# Mutating a minibinder against a peptidase A2 domain-containing protein

A site that mixes exposed hydrophobic side chains, open backbone groups and charges of both signs poses an awkward chemical problem. A binder must cover the greasy surface without burying polar groups that have no partner. The target here, a peptidase A2 domain-containing protein from the TACK group of archaea, offered such a site, built mostly from strands and loops.

Target sequence, possibly one domain of the protein: MKYNFKYSPPAPSLKVKFTKPFSNRSLDLQAKLDTGADMTVIPQHVIGKLKLIPVSRISVSSFDGREVWRYTYFVNLSFRNFEYKMVEVINAKRRDALLGRDVLNRMKIVLNGKKLSFSLLNP

Starting minibinder, 89 residues: SMSDKEIARFLGKEIAKVMGKVPDKELEKEAKKAFNKYAEKLEKENGVKIEFEKTNNPNKFVVRVGDYFAVISKKDGKASFQVFYHPKD

Modelled complex:
């Protein structure tokens, strides 16, 4: 798969289908692979579009060391031949999603920065 | 008869009790076993469909009863549960 050139510098990303659990409500959204993220992050607008219900709260550290509360939500996500049900995610003010290590640690990832290409293996 | 919420709480409690007694590698098997112990009888007695679902976290499970679900988890050797209102729409 090719890196996405809409990011600067280009980044590995792909279209992911997000689905409200126990529902047919879904949307497709670009998701950047982010090994620096502990948890998968969805944009705030996804909450309204899928009518997601908060299921918990966590305290997260901001860049200045301040702790803030974030609601968590369950989503199902799928892309290519990968499927993950009941993934607990947080929301943020952003346009695209981030796939965090909660998902990425369930697969083999090969990043080729010289070719700006990547592979997702072993679903 | 029990309400959907009461069924979710009962199953959440029973599954958490079992998960607290078993090693992490046995959690899915034993959580499903505890669910199966009660689910068919509760479905028949209350006229409701009851579903068990694993999550992306191997230490966390969900039971759905109508518009309610129980989230059951084990962290640091301690099992717990919480019931949420989660409608389809």
């Amino acid at each position: 798969m090719k890196y996405n050139f809409k990011y600067s510098p280009p980044a590995p990303s792909l279209k992911v289908k997000f689905t409200k659990p126990f529902s047919n409500r879904s949307l497709d959204l670009q998701a950047k692979l982010d090994t620096g993220a502990d948890m998968t992050v969805i944009p705030q607008h996804v909450i309204g579009k899928l009518k997601l219900i908060p299921v918990s709260r966590i305290s997260v550290s901001s860049f200045d060391g301040r702790e803030v509360w974030r609601y968590t939500y369950f989503v199902n996500l799928s892309f290519r031949n990968f499927e993950y049900k009941m993934v607990e995610v947080i929301n943020a003010k952003r346009r695209d999603a981030l796939l965090g290590r909660d998902v990425l640690n369930r697969m083999k990832i090969v990043l080729n920065g010289k070719k700006l290409s990547f592979s997702l293996l072993n679903p | 008869s029990m309400s959907d919420k009461e069924i979710a709480r009962f199953l959440g409690k029973e599954i958490a009790k079992v998960m607290g007694k078993v090693p992490d590698k046995e959690l899915e098997k034993e959580a499903k076993k505890a669910f199966n112990k009660y689910a068919e009888k509760l479905e028949k007695e209350n006229g409701v469909k009851i579903e068990f679902e694993k999550t992306n976290n191997p230490n966390k499970f969900v039971v759905r009863v109508g518009d309610y679900f129980a989230v059951i988890s084990k962290k640091d050797g301690k099992a717990s549960f919480q019931v949420f209102y989660h409608p389809k729409d």

All structures were predicted, and every change in binding was estimated from them by a computational model, not measured.

In the starting design, binder strands lay against target F22, I53, V55, F74 and M86. A binder loop made backbone hydrogen bonds with target K85 and M86, while binder E53 and K60 formed salt bridges with target K85 and E88, respectively. Each mutant was made from the running best and compared with it, and all mutations were in the binder.

1. N56S made predicted binding stronger. In its loop, the asparagine had hydrogen-bonded with target K85, M86, D102 and R106. Serine kept the backbone pairing with target M86 and the packing against V87, and exchanged the other bonds for one to the backbone of target E88. Elsewhere, the backbone of binder K88 gained a bond to target S23. The short hydroxyl side chain may have fitted this strand edge more neatly, and the mutant became the running best.

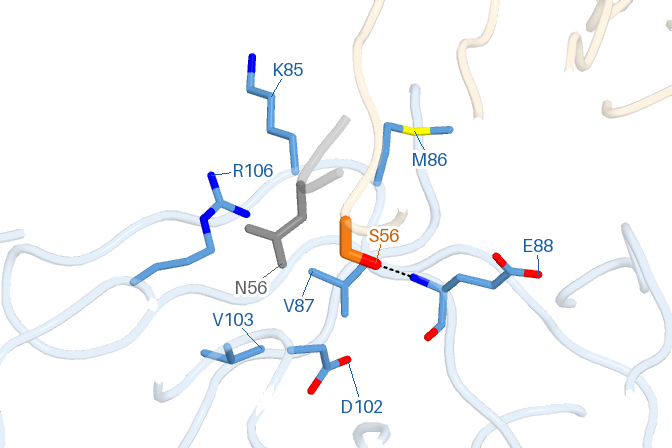
N56S is shown with the old side chain in gray, the new one in orange, and target residues including M86, V87 and E88 in blue. Dashes in these pictures mark polar contacts in a single prediction; only those that persist from model to model count as bonds in the text.

2. E51A/V62M had a large negative predicted effect. Binder E51, on strand 1, had rested against target F22, and binder V62, on strand 2, against target F74 and M86. The mutant could not be placed on the target with confidence. Alanine may have removed useful packing, or methionine may have crowded a space suited to valine, but the two were not separated.

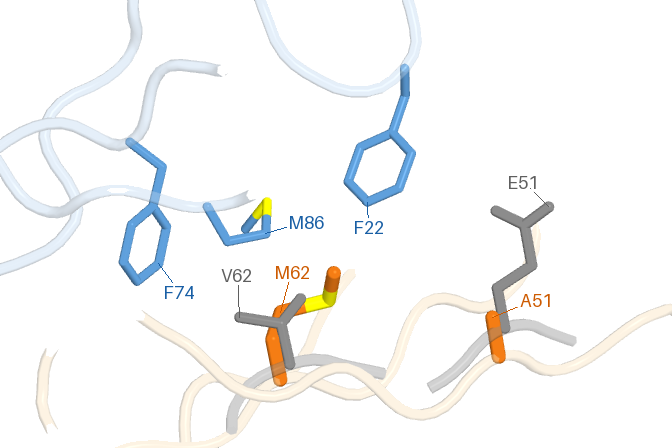
E51A/V62M is shown with target F22, F74 and M86.

3. With F84A, predicted binding was weaker. The phenylalanine on strand 4 had packed against target V55, whereas alanine only grazed target P54 and V55. Nearby, binder H86 lost its packing too. A new salt bridge from binder D89 to target K20 apparently could not make up for leaving hydrophobic surface uncovered.

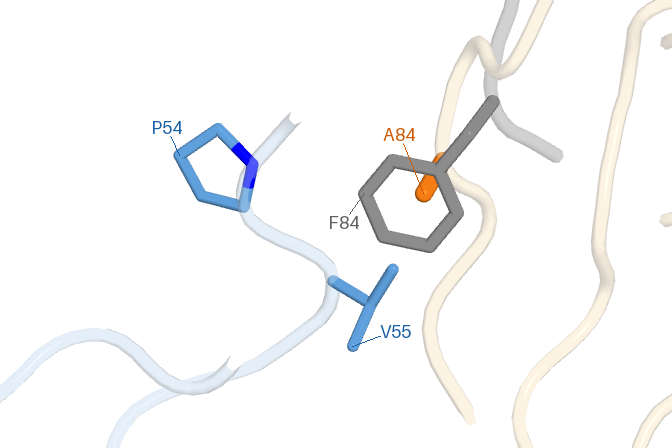
F84A is shown beside target P54 and V55.

4. V22F left predicted binding about the same. Neither side chain at this binder loop position made steady contact with the target, so the added ring presumably had nothing there to bury. Binder E53 lost its packing against target M86 at no evident cost. The mutation was not kept.

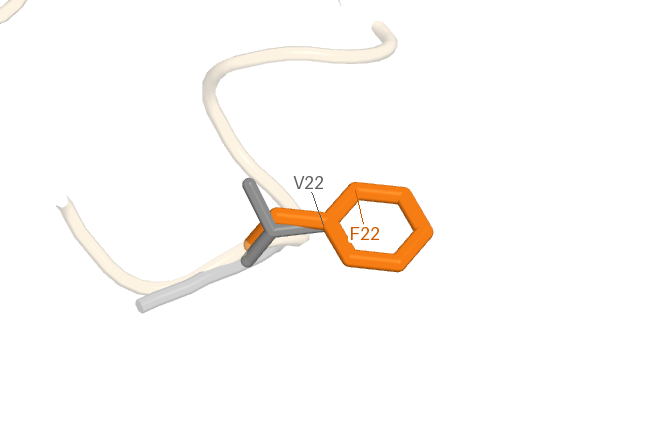
V22F is shown with no target residue near enough to draw.

5. K88H weakened predicted binding. The lysine, in the loop near the binder's C terminus, had hydrogen-bonded through its backbone to target S23. Histidine lost that bond and merely brushed target F22, although binder D89 gained a salt bridge with target R25. A ring may have sat less comfortably here than a flexible chain, a reminder that side chains can influence what the backbone does.

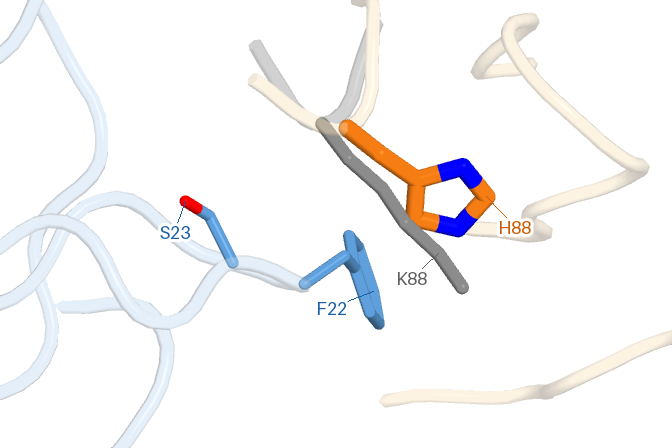
K88H appears next to target F22 and S23.

6. Predicted binding was far weaker with T55Y. This loop threonine had nestled against target F74 and M86, and with tyrosine the model found no reliable arrangement of the complex. The much larger side chain probably did not fit, and it may have disturbed the backbone pairing made by the adjacent binder S56.

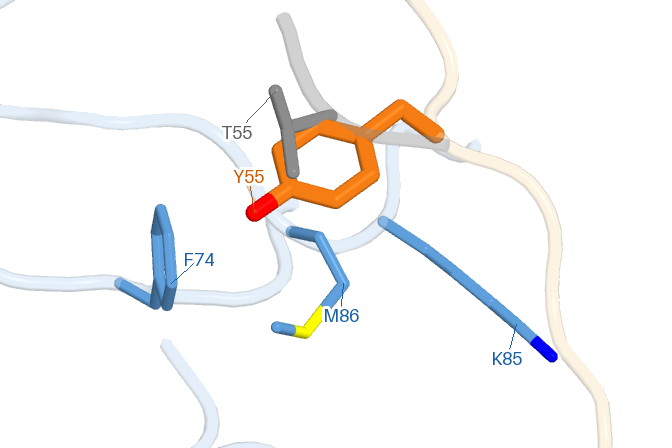
T55Y is shown with target F74, K85 and M86.

7. The predicted effect of F84M was neutral. Methionine packed against target V55 as phenylalanine had. Set beside the alanine mutant, this suggested that the strand 4 position needed hydrophobic reach more than an aromatic ring. The running best kept its phenylalanine.

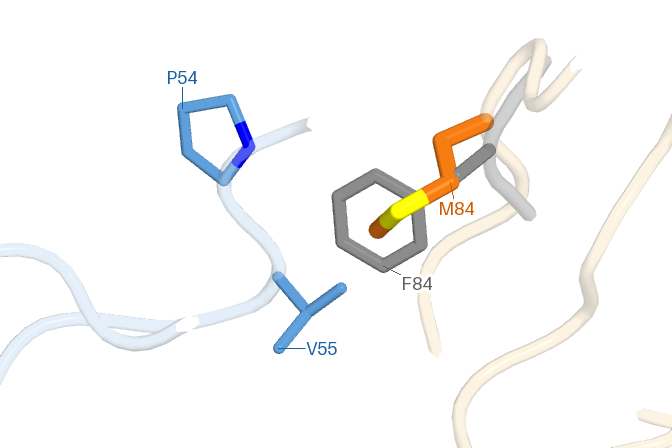
F84M is shown beside target P54 and V55.

8. S56F made little difference to predicted binding. The serine's bond to the target E88 backbone disappeared, as did the bond from binder K88 to target S23. In exchange, the ring lay against target Y84, V87, D102, V103 and R106, while the loop backbone bonded with target K85, M86 and R106. Broader packing seemed to balance the losses, and serine stayed.

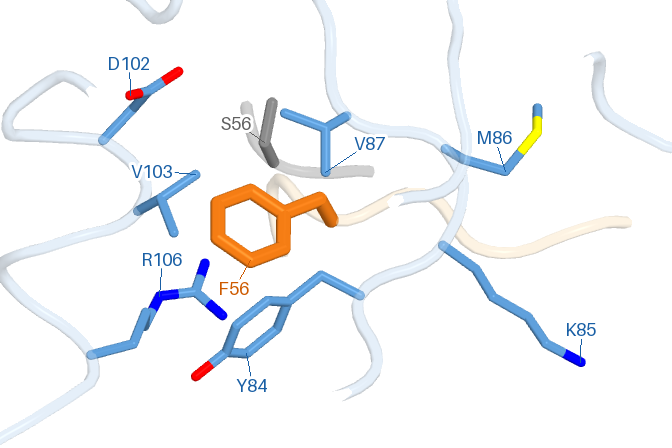
S56F appears among target residues including Y84, V87, D102, V103 and R106.

9. For N57E, the predicted effect was negative. The loop asparagine had been only in glancing contact with target E88, and glutamate put a second negative charge close to it. Repulsion between the carboxylates was the likely cause, so even a residue at the fringe of the interface could matter.

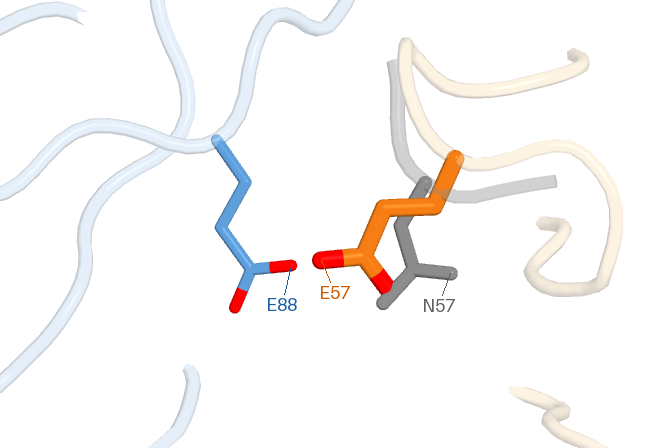
N57E is shown near target E88.

10. S56R made predicted binding much weaker. Serine had bonded to the backbone of target M86 and E88, but the arginine mutant gave no trustworthy complex to inspect. Size alone was an unlikely explanation, since phenylalanine had been tolerated. A positive charge near target R106, or the cost of stripping water from that charge, was more plausible.

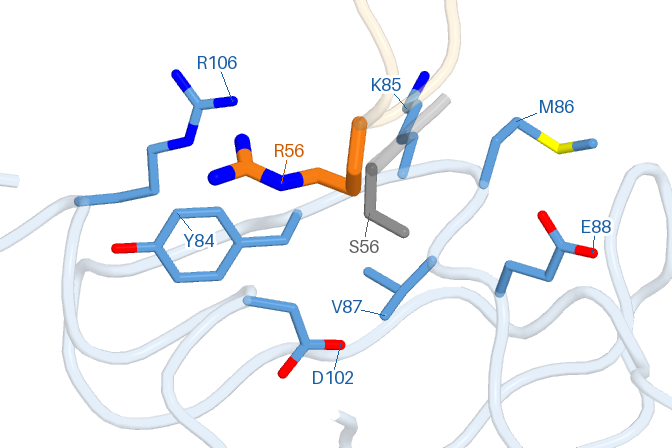
S56R is shown with target residues including M86, E88, D102 and R106.

11. H86S had a large positive predicted effect. The histidine on strand 4 had leaned on target K20 and I53, while serine touched only the isoleucine. Other contacts shifted: binder F69 moved from target F22 to target I53 and V55, and binder V62 picked up target F22. Removing the ring may have let the sheet settle more closely on the hydrophobic surface. The running best now carried N56S/H86S.

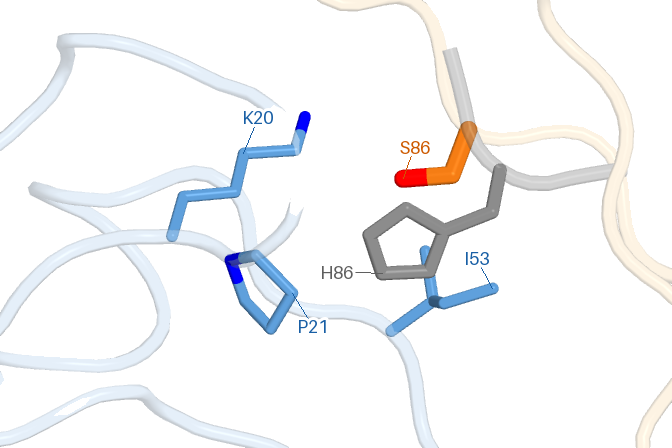
H86S appears beside target K20, P21 and I53.

12. Predicted binding was stronger with R64G/K88Q. Arginine on strand 2 had packed against target F22, which glycine scarcely reached. Binder F69 regained its contact with that ring, and glutamine preserved the loop's backbone bond to target S23. Losing the arginine may have made room for better aromatic packing, though neither mutation was tested alone. Both joined the running best.

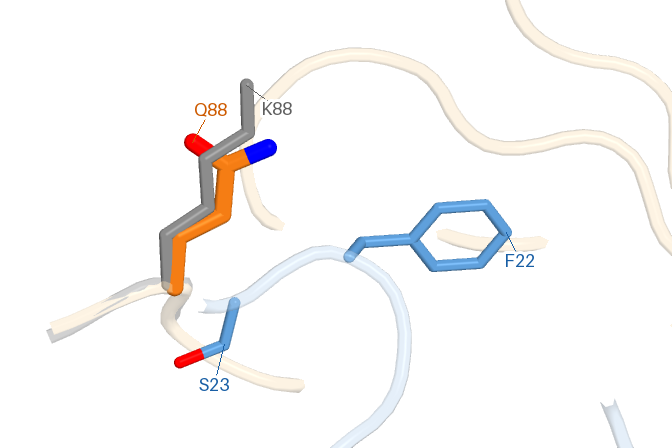
K88Q is shown with target F22 and S23.

13. F84G weakened predicted binding sharply. The phenylalanine by now covered both target I53 and V55, and glycine made no lasting contact. Binder F69 also lost target F22, while binder Q82 gained a bond to the target V55 backbone. As with alanine, lost hydrophobic burial was the likely cause, and glycine's flexibility may also have loosened strand 4.

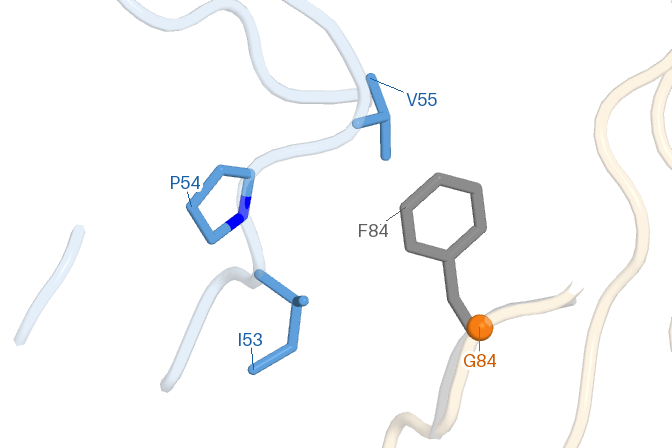
F84G is shown beside target I53, P54 and V55.

14. The predicted effect of K60R/Q88Y was strongly negative. On strand 2, arginine kept the salt bridge with target E88 but lacked the lysine's packing against it. Tyrosine kept the loop's backbone bond to target S23 and added packing against target F22, S23 and N24. These contacts did not explain so large a drop, and neither mutation could be singled out.

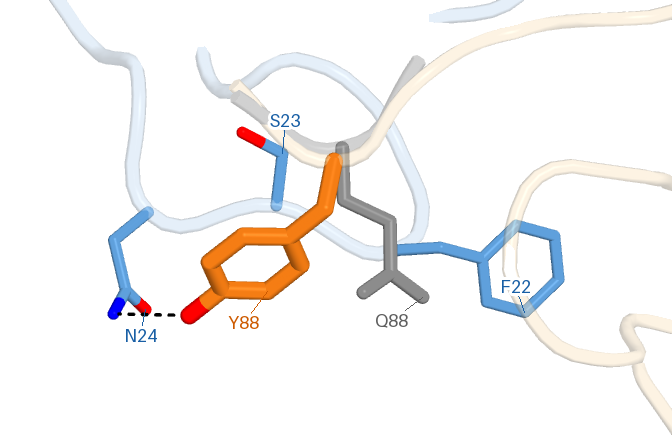
Q88Y appears with target F22, S23 and N24.

15. With E53V, predicted binding was essentially unchanged. The glutamate on strand 1 had lain against target F22 and M86 and formed a salt bridge with target K85. Valine retained only the packing. The charge pair therefore seemed dispensable, as exposed salt bridges often are when water competes for both partners. The mutation was not carried forward.

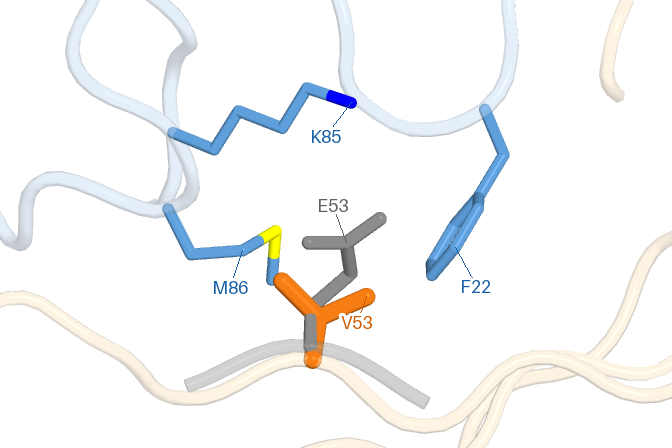
E53V is shown with target F22, K85 and M86.

16. F69M/Q88F gave far weaker predicted binding. On strand 3, binder F69 had spanned target F22, I53 and V55, and methionine no longer reached the valine. The new phenylalanine in the loop touched target F22 and S23 but lacked the glutamine's backbone bond to that serine. Either loss could have mattered, despite a new salt bridge between binder D89 and target K51.

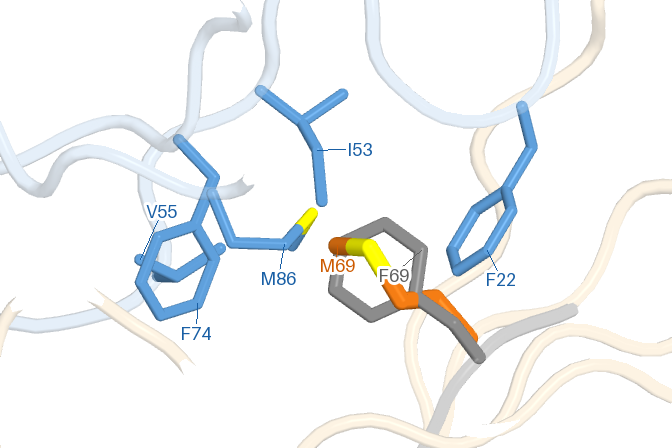
F69M appears among target F22, I53, V55, F74 and M86.

17. S56V had a negative predicted effect. Valine kept the pairing with target M86 and the packing against V87, and its backbone bonded to target R106. However, the bond to target E88 was gone, and binder S86 lost touch with target I53. Valine apparently gave up serine's hydroxyl without supplying the broad packing that had compensated in the phenylalanine mutant.

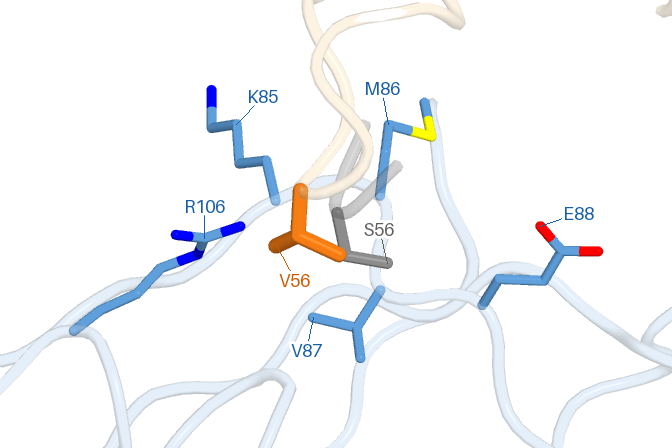
S56V is shown with target K85, M86, V87, E88 and R106.

18. Predicted binding held level with E53M. Methionine packed against target F22, K85 and M86 without the salt bridge, and binder K60 gained a hydrogen bond to target S56. Like valine, it suggested that covering target F22 and M86 was enough at this strand 1 position. The running best kept its glutamate.

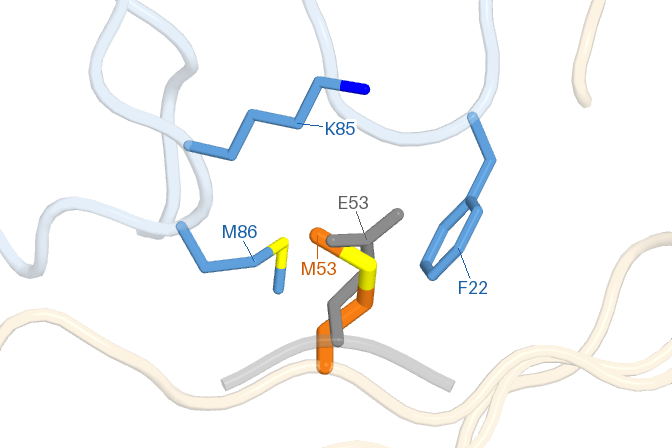
E53M is shown beside target F22, K85 and M86.

19. S56D/F84S made predicted binding much weaker. Aspartate preserved the loop serine's contacts but brought negative charge close to target E88 and D102. On strand 4, serine only skimmed target I53, where phenylalanine had covered both I53 and V55. Repulsion and lost burial may both have contributed, although the earlier small residues at binder position 84 suggested that the latter could account for much of the drop.

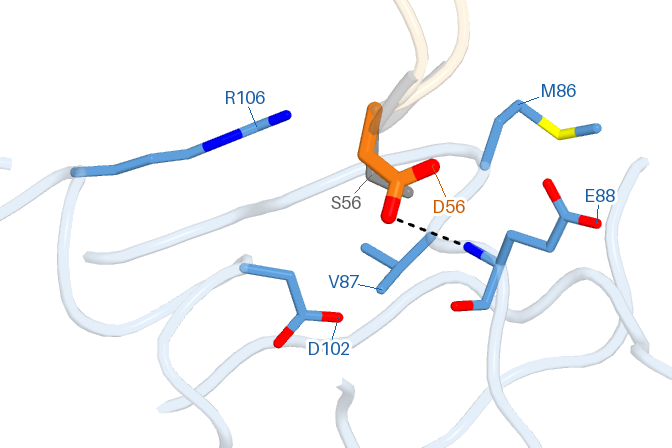
S56D appears with target M86, V87, E88, D102 and R106.

The best design overall was mutant 12, carrying N56S/R64G/H86S/K88Q. Its predicted binding was far stronger than that of the starting design, and its interface was modelled with confidence.

Final sequence: SMSDKEIARFLGKEIAKVMGKVPDKELEKEAKKAFNKYAEKLEKENGVKIEFEKTSNPNKFVVGVGDYFAVISKKDGKASFQVFYSPQD

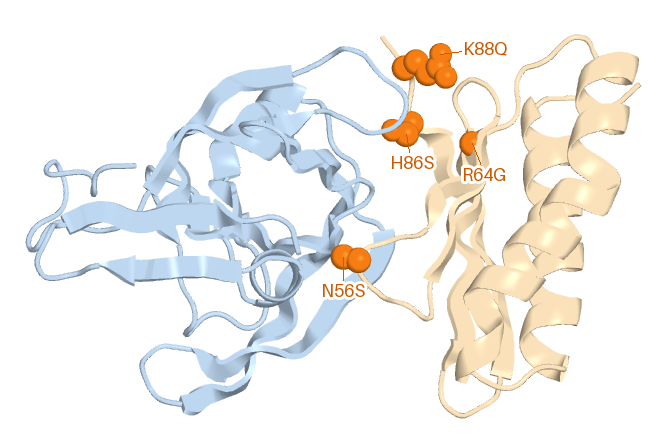
The final complex is shown with the target in pale blue, the binder in pale orange, and the side chains that differ from the start as orange spheres.

Against this target, the predictions favored a close-fitting hydrophobic face. Binder F69 and F84 covered target I53 and V55, with the former also reaching target F22, while binder T55, V62 and V71 gathered around target F74. Binder position 84 needed a large nonpolar side chain, either phenylalanine or methionine. Position 53 accepted glutamate, valine or methionine, all of which covered target F22 and M86. Beside this face, a small serine was strongly preferred to histidine at binder position 86, and glycine at 64 was favored in combination with glutamine at 88.

The favored polar contacts relied largely on backbone groups. Binder S56 bonded to the backbone of target M86 and E88, and of the alternatives only phenylalanine matched it. The backbones of binder P87 and Q88 bonded to target K20 and S23, respectively. Binder K60 paired with the charge of target E88, though its contribution was never isolated.

The predictions argued against shrinking binder position 84, and against tyrosine at 55, arginine or valine at 56, and added negative charge near target E88. Every mutant with a ring at binder position 88 also had weaker predicted binding, although only histidine was tested alone.